Student: The target is a YmaF family protein from Eubacteriales, or possibly one domain of it. The site is a set of strands and nearby loops, and the design is a 77-residue minibinder.

Target sequence: MYHTHHYSGYTTVTDGHSHRYDGETSAAQTGVPHIHYIVGYTDFADGHRHYYAMQTSPNYQVPGGHIHFISGPTYITEQHYHLMKDKTSVD

Starting binder: QFDFYKLYSDKEDRLILRMLEVLFENDMSEEKVEKILKAFLPTKKMKKKFLRIYNEIKDHYKEENVEKVEKVFKKIQ

How do they meet?

Tutor: All structures and effects on binding here are inferred by computation, and none is measured. Binder helix 1 lies across the strands, reaching target D22, E24, V39 and Y51. Helix 2 and the following loop meet target Y37, A27 and Y2. Each variant is made from the incumbent, the best design so far, and compared with it.

Student: What happens with binder edits K11R and R52K?

Tutor: K11 in helix 1 rests against target E24, while R52 in helix 3 has no lasting target contact. The pair comes out behind in the prediction. Its placement on the target is uncertain, although both edits preserve positive charge.

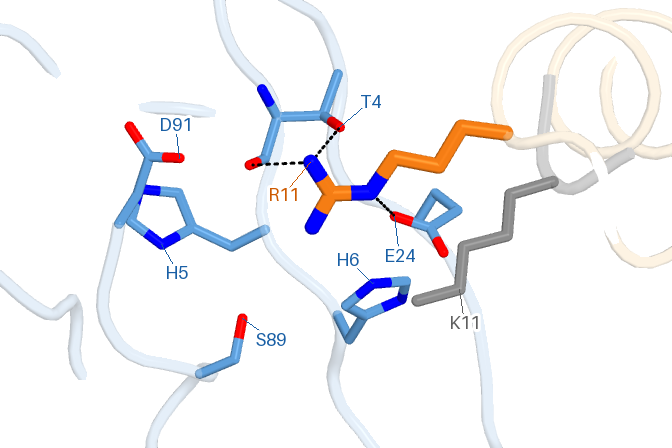
K11R near target H5 and E24, with the old side chain gray, the new one orange and target residues blue. The close-ups each come from a single predicted structure, whose polar contacts are dashed; the discussion ignores those that don't recur across predictions.

Student: What about R18N?

Tutor: R18 in helix 1 hydrogen-bonds to the backbone of target D22. The edit is predicted to weaken binding greatly, leaving no reliable pose. Asparagine can donate hydrogen bonds, but may be too short to make this one.

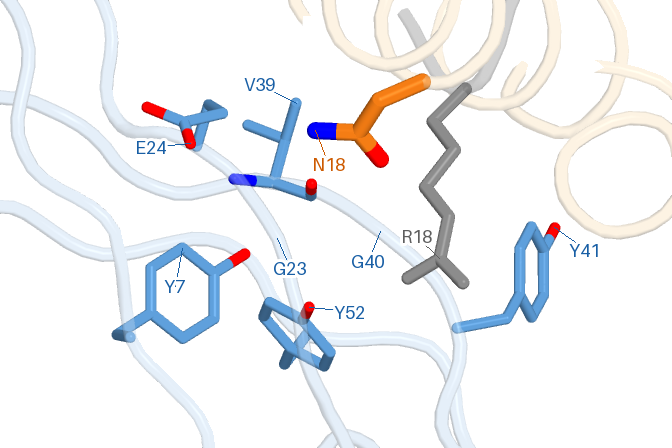
R18N laid onto the incumbent's pose, near target E24, V39 and Y41.

Student: And F40Q with P42K?

Tutor: F40 in helix 2 lies against target T25, S26, Y37 and V39, and loop residue P42 against target Y2 and A27. This variant falls far behind in the prediction, with no clear placement. Losing either the aromatic ring or proline's rigidity could be responsible.

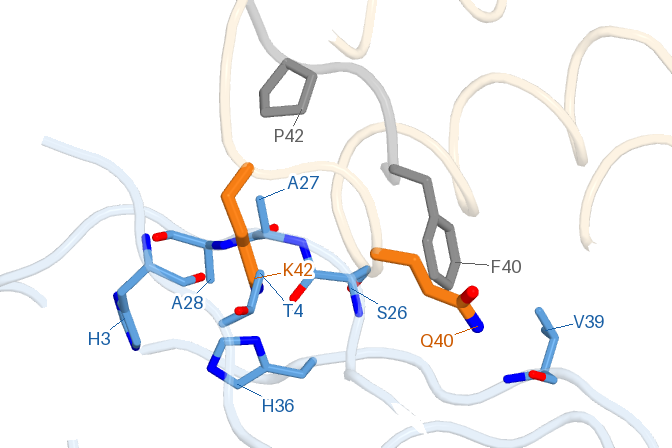
F40Q and P42K laid onto the incumbent's pose, near target S26, A27 and V39.

Student: What does Q1V do?

Tutor: Q1, at the binder's tip, only grazes target F44. Valine is predicted to weaken binding sharply, and the pose becomes uncertain. The contacts do not explain this. The starting pose may simply be fragile, which calls for caution in interpreting its other losses.

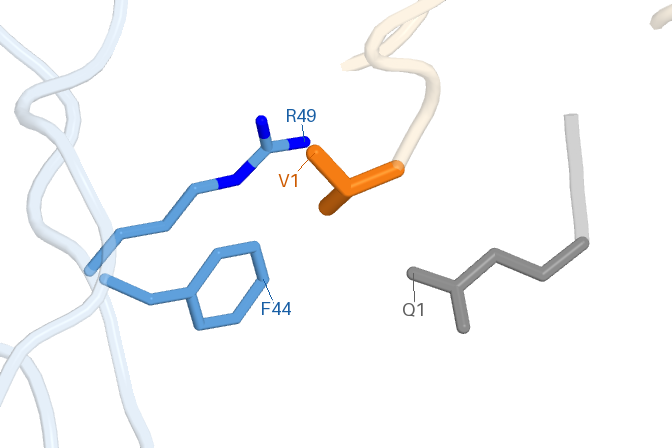
Q1V laid onto the incumbent's pose, near target F44 and R49.

Student: How does L15H fare?

Tutor: L15 in helix 1 leans on target E24. Histidine comes out far behind in the prediction, without a dependable pose. Its polar ring may fit the carbon stretch of that glutamate less well than leucine does.

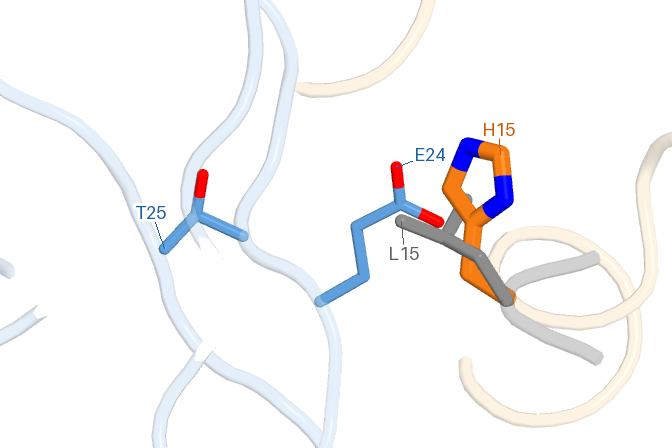
L15H beside target E24 and T25.

Student: What about K11R alone?

Tutor: This again replaces the lysine touching target E24, and it is predicted to weaken binding. No settled pose emerges. K11R is therefore enough to cause a loss without R52K, perhaps because arginine's broader end fits poorly here.

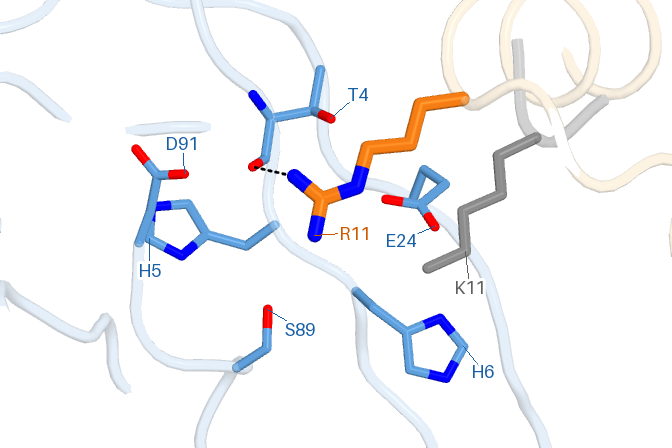
K11R near target T4, H6 and E24.

Student: And R18M?

Tutor: The edit removes the arginine bonded to target D22's backbone. The prediction puts it far behind, with its position unresolved. Methionine is long but cannot donate that bond, so together with R18N it suggests that both reach and hydrogen bonding matter.

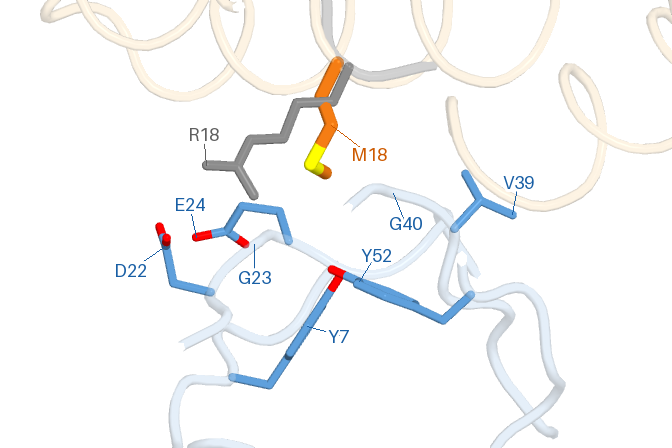
R18M laid onto the incumbent's pose, near target D22, V39 and G40.

Student: What comes of E21I with A39G?

Tutor: E21 in helix 1 touches target Y41 and forms a salt bridge with target R49. A39 in helix 2 touches target Y37 and shares a backbone hydrogen bond with target A27. Together the edits are predicted to weaken binding greatly. No pose is trustworthy, and either the lost charge or glycine's flexibility might contribute.

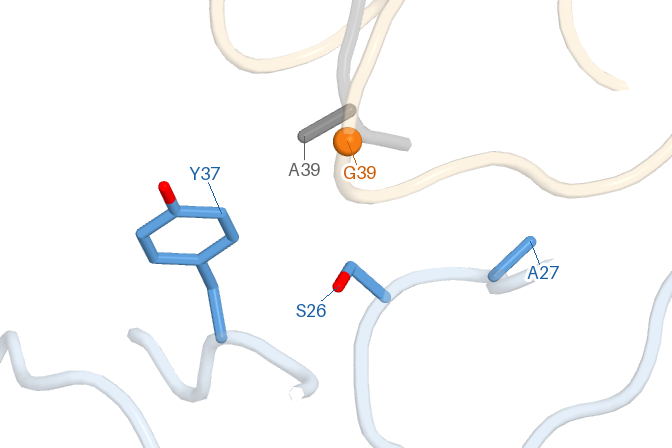
A39G laid onto the incumbent's pose, near target S26, A27 and Y37.

Student: How about V22W and E25W?

Tutor: Both sit in helix 1, where V22 contacts target V39, G40 and Y51, and E25 just brushes target Y41 and R49. The variant comes out far behind in the prediction and cannot be placed reliably. Two bulky rings may hold the helix away from the strands.

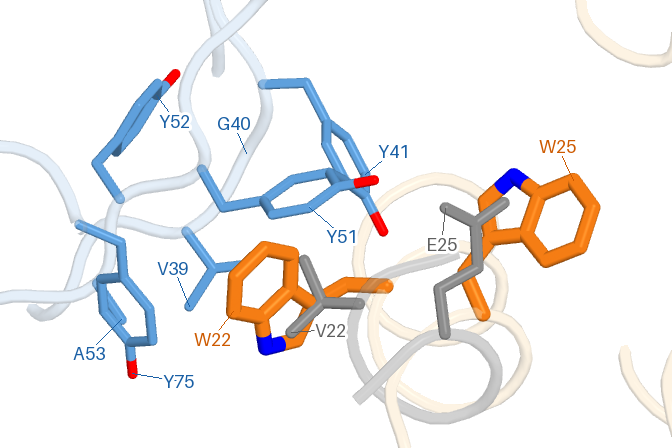
V22W and E25W near target V39, Y41 and Y51.

Student: And F40T?

Tutor: F40 spans target T25, S26, Y37 and V39. Threonine is predicted to weaken binding severely, with no definite pose. A small polar side chain probably cannot cover this partly hydrophobic patch, which also fits the variant containing F40Q.

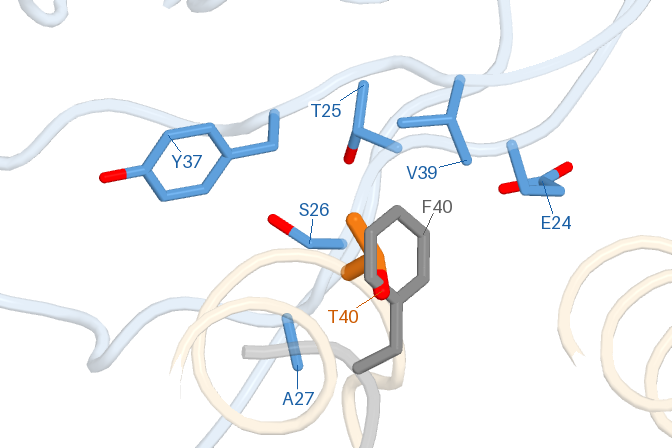
F40T laid onto the incumbent's pose, near target S26, Y37 and V39.

Student: What does Y5T do?

Tutor: Y5, in the binder's opening loop, only skims target Y41 and D43. The variant comes out far ahead in the prediction and becomes the incumbent. T5 has no persistent target contact, but binder M19 now meets target V39, and binder K32 hydrogen-bonds to target A53's backbone. Binder E21 loses target Y41 and R49, and binder A39 loses its bond to target A27. The benefit seems indirect: removing the ring may let the helices settle differently.

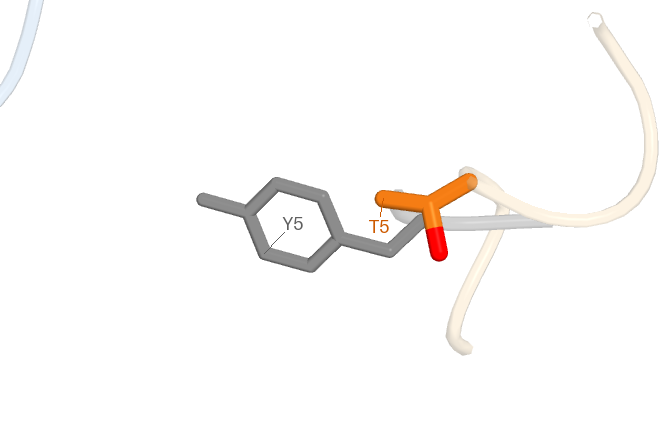
Y5T with the old binder laid onto the new pose, and no target residue close enough to draw.

Student: With Y5T carried forward, what about R18Y and V22M?

Tutor: R18 now touches target G40 and bonds to target Y41's backbone, while V22 contacts target V39, G40, Y41 and Y51. The pair is predicted to weaken binding greatly. The pose shifts, putting Y18 on target V39, G40 and Y41 and M22 on target V39 and A53, each with a backbone hydrogen bond to target Y51. Binder D3 gains a salt bridge with target R49, but the K32 bond and packing by binder L15 and M19 disappear. The new side chains may displace the helix.

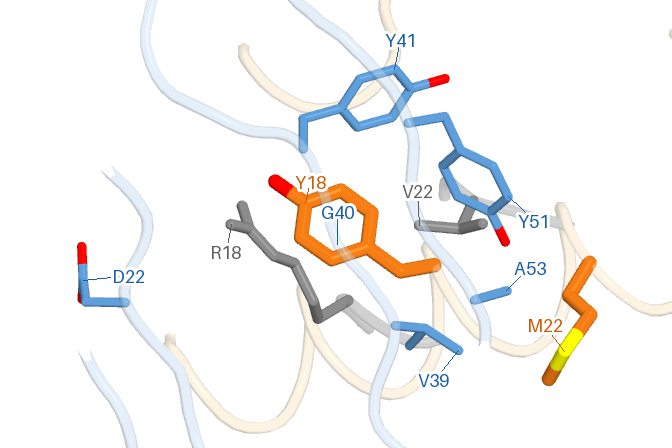
R18Y and V22M near target V39, Y41, Y51 and A53.

Student: And V22F?

Tutor: It replaces the valine lying on target V39, G40, Y41 and Y51, and lands far behind in the prediction. F22 touches target V39 and A53 instead. Despite gains elsewhere, including a bond from binder R18 to target Y52, binder M19 and K32 lose their new contacts. The ring is probably too large to sit close over target G40.

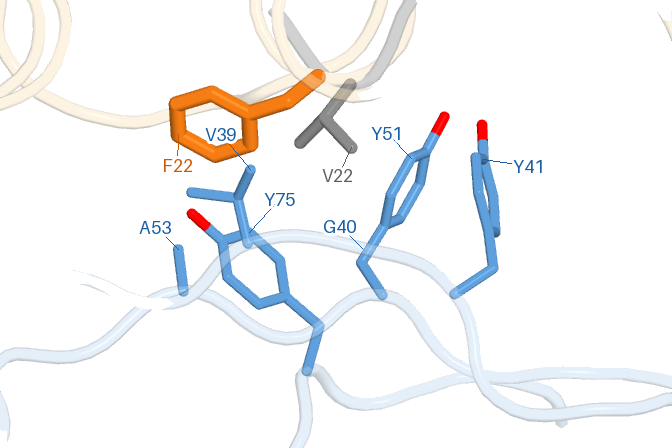
V22F near target V39, G40 and A53.

Student: What happens with R18E?

Tutor: R18 rests on target G40 and bonds to target Y41's backbone. Reversing its charge is predicted to weaken binding sharply, and no convincing pose remains. Glutamate cannot donate to a backbone carbonyl, and target D22 may repel it.

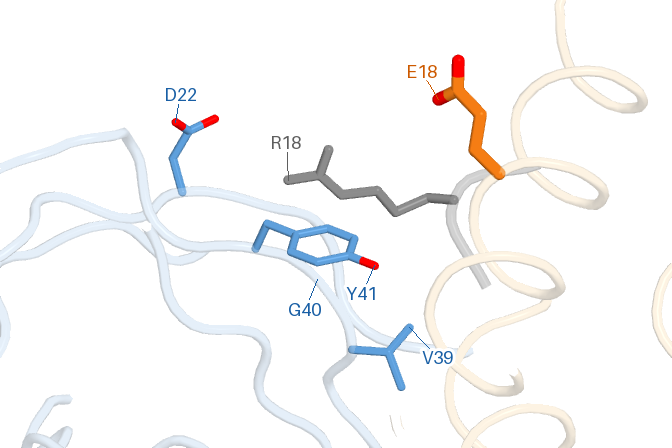
R18E laid onto the incumbent's pose, near target D22, G40 and Y41.

Student: How does V22I fare?

Tutor: V22 sits against target V39, G40, Y41 and Y51. Isoleucine comes out far behind in the prediction, with its placement in doubt. It adds only one carbon, suggesting very little spare room.

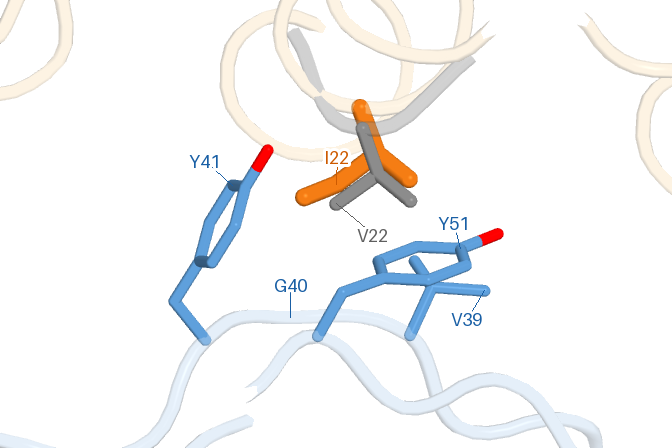
V22I beside target V39, G40, Y41 and Y51.

Student: And T43W?

Tutor: T43, in the loop after helix 2, touches target Y2. Tryptophan is predicted to strengthen binding, and joins Y5T in the incumbent. W43 keeps target Y2 and adds target A27 and A28, probably because its broad ring spans loops that threonine cannot. Binder R18 gains a hydrogen bond to target Y52, while binder M19 leaves target V39 and binder P42 leaves target Y2.

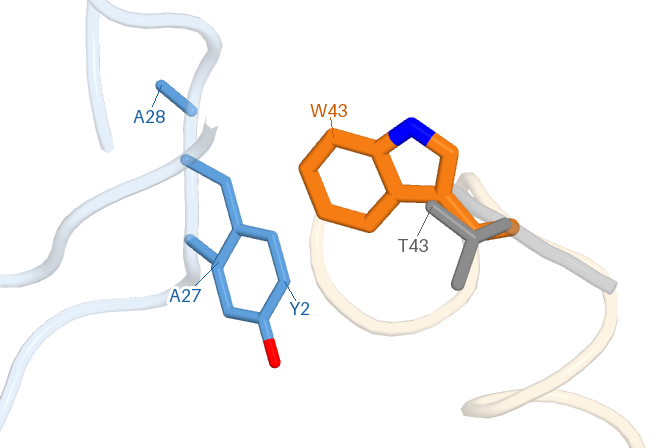
T43W beside target Y2, A27 and A28.

Student: What does V22F do on this incumbent?

Tutor: V22 still contacts target V39, G40, Y41 and Y51. The prediction again puts phenylalanine far behind, this time without a credible pose. Crowding remains the likely cause.

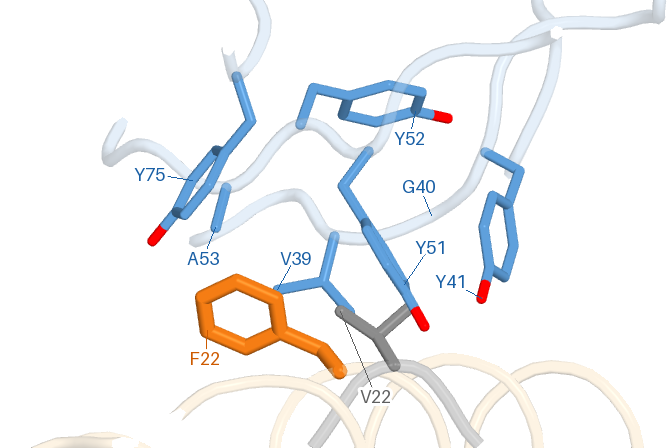
V22F near target V39, Y41, Y51 and Y52.

Student: What about L15K?

Tutor: L15 rests on target E24. Lysine comes out about level in the prediction, so the incumbent keeps leucine. K15 preserves the contact and adds a salt bridge with E24, while binder M19 gains target V39 and binder F40 gains target T25. Unlike histidine, lysine has a flexible carbon chain that may stand in for leucine. The cost of shedding water may cancel the salt bridge's benefit.

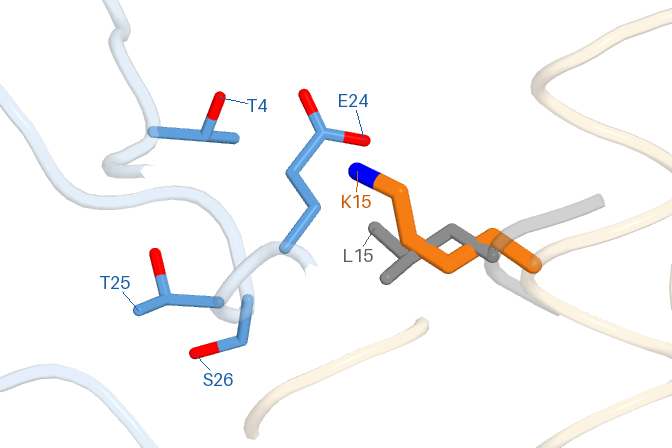
L15K near target E24, T25 and S26.

Student: And M28N with K62S?

Tutor: Both are loop residues: M28 touches target Y51 and Y75, while K62 makes no stable target contact. The pair is predicted to strengthen binding and becomes the incumbent. N28 lies against target Y75 and hydrogen-bonds to it, while S62 stays unengaged. Binder E25 gains target Y51 and binder N26 gains target Y75, while binder L15 loses target E24 and binder V22 loses target Y41 and Y51. An amide pairing with tyrosine is a plausible reason, but neither edit is tested alone.

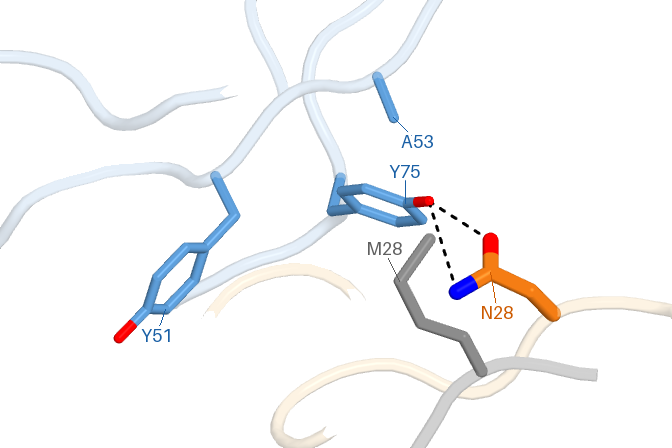
M28N near target Y51, A53 and Y75.

Student: Which design is best overall?

Tutor: The one carrying Y5T, M28N, T43W and K62S. It comes out far ahead of the start in the prediction, with a confidently modelled interface.

Final binder: QFDFTKLYSDKEDRLILRMLEVLFENDNSEEKVEKILKAFLPWKKMKKKFLRIYNEIKDHYSEENVEKVEKVFKKIQ

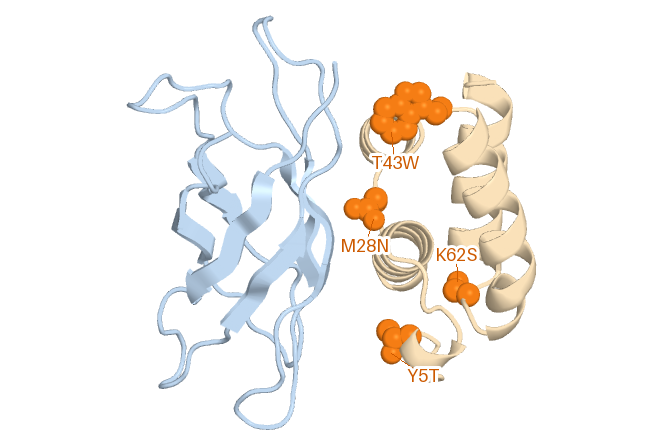
The whole final complex, with the target pale blue, the binder pale orange and side chains that differ from the start as orange spheres.

Student: What does this target want from a binder?

Tutor: The predictions favor close hydrophobic packing on the strands: a small valine at binder position 22 over target V39 and G40, with binder I36 and aromatic F40 over target Y37 and V39. Binder K35 and A39 also rest on Y37. At binder position 18 they favor arginine, a long hydrogen-bond donor that reaches target D22's backbone in the final model.

Around that center, they favor a broad ring at binder position 43 against target Y2 and A27. Polar partners seem to suit target Y75, which bonds to binder N28 and K32, and K32 also holds target A53's backbone.

On the binder, they favor threonine over tyrosine at 5, lysine over arginine at 11, and leucine or lysine over histidine at 15. They argue against enlarging V22, replacing R18, or trading F40 for a smaller polar side chain.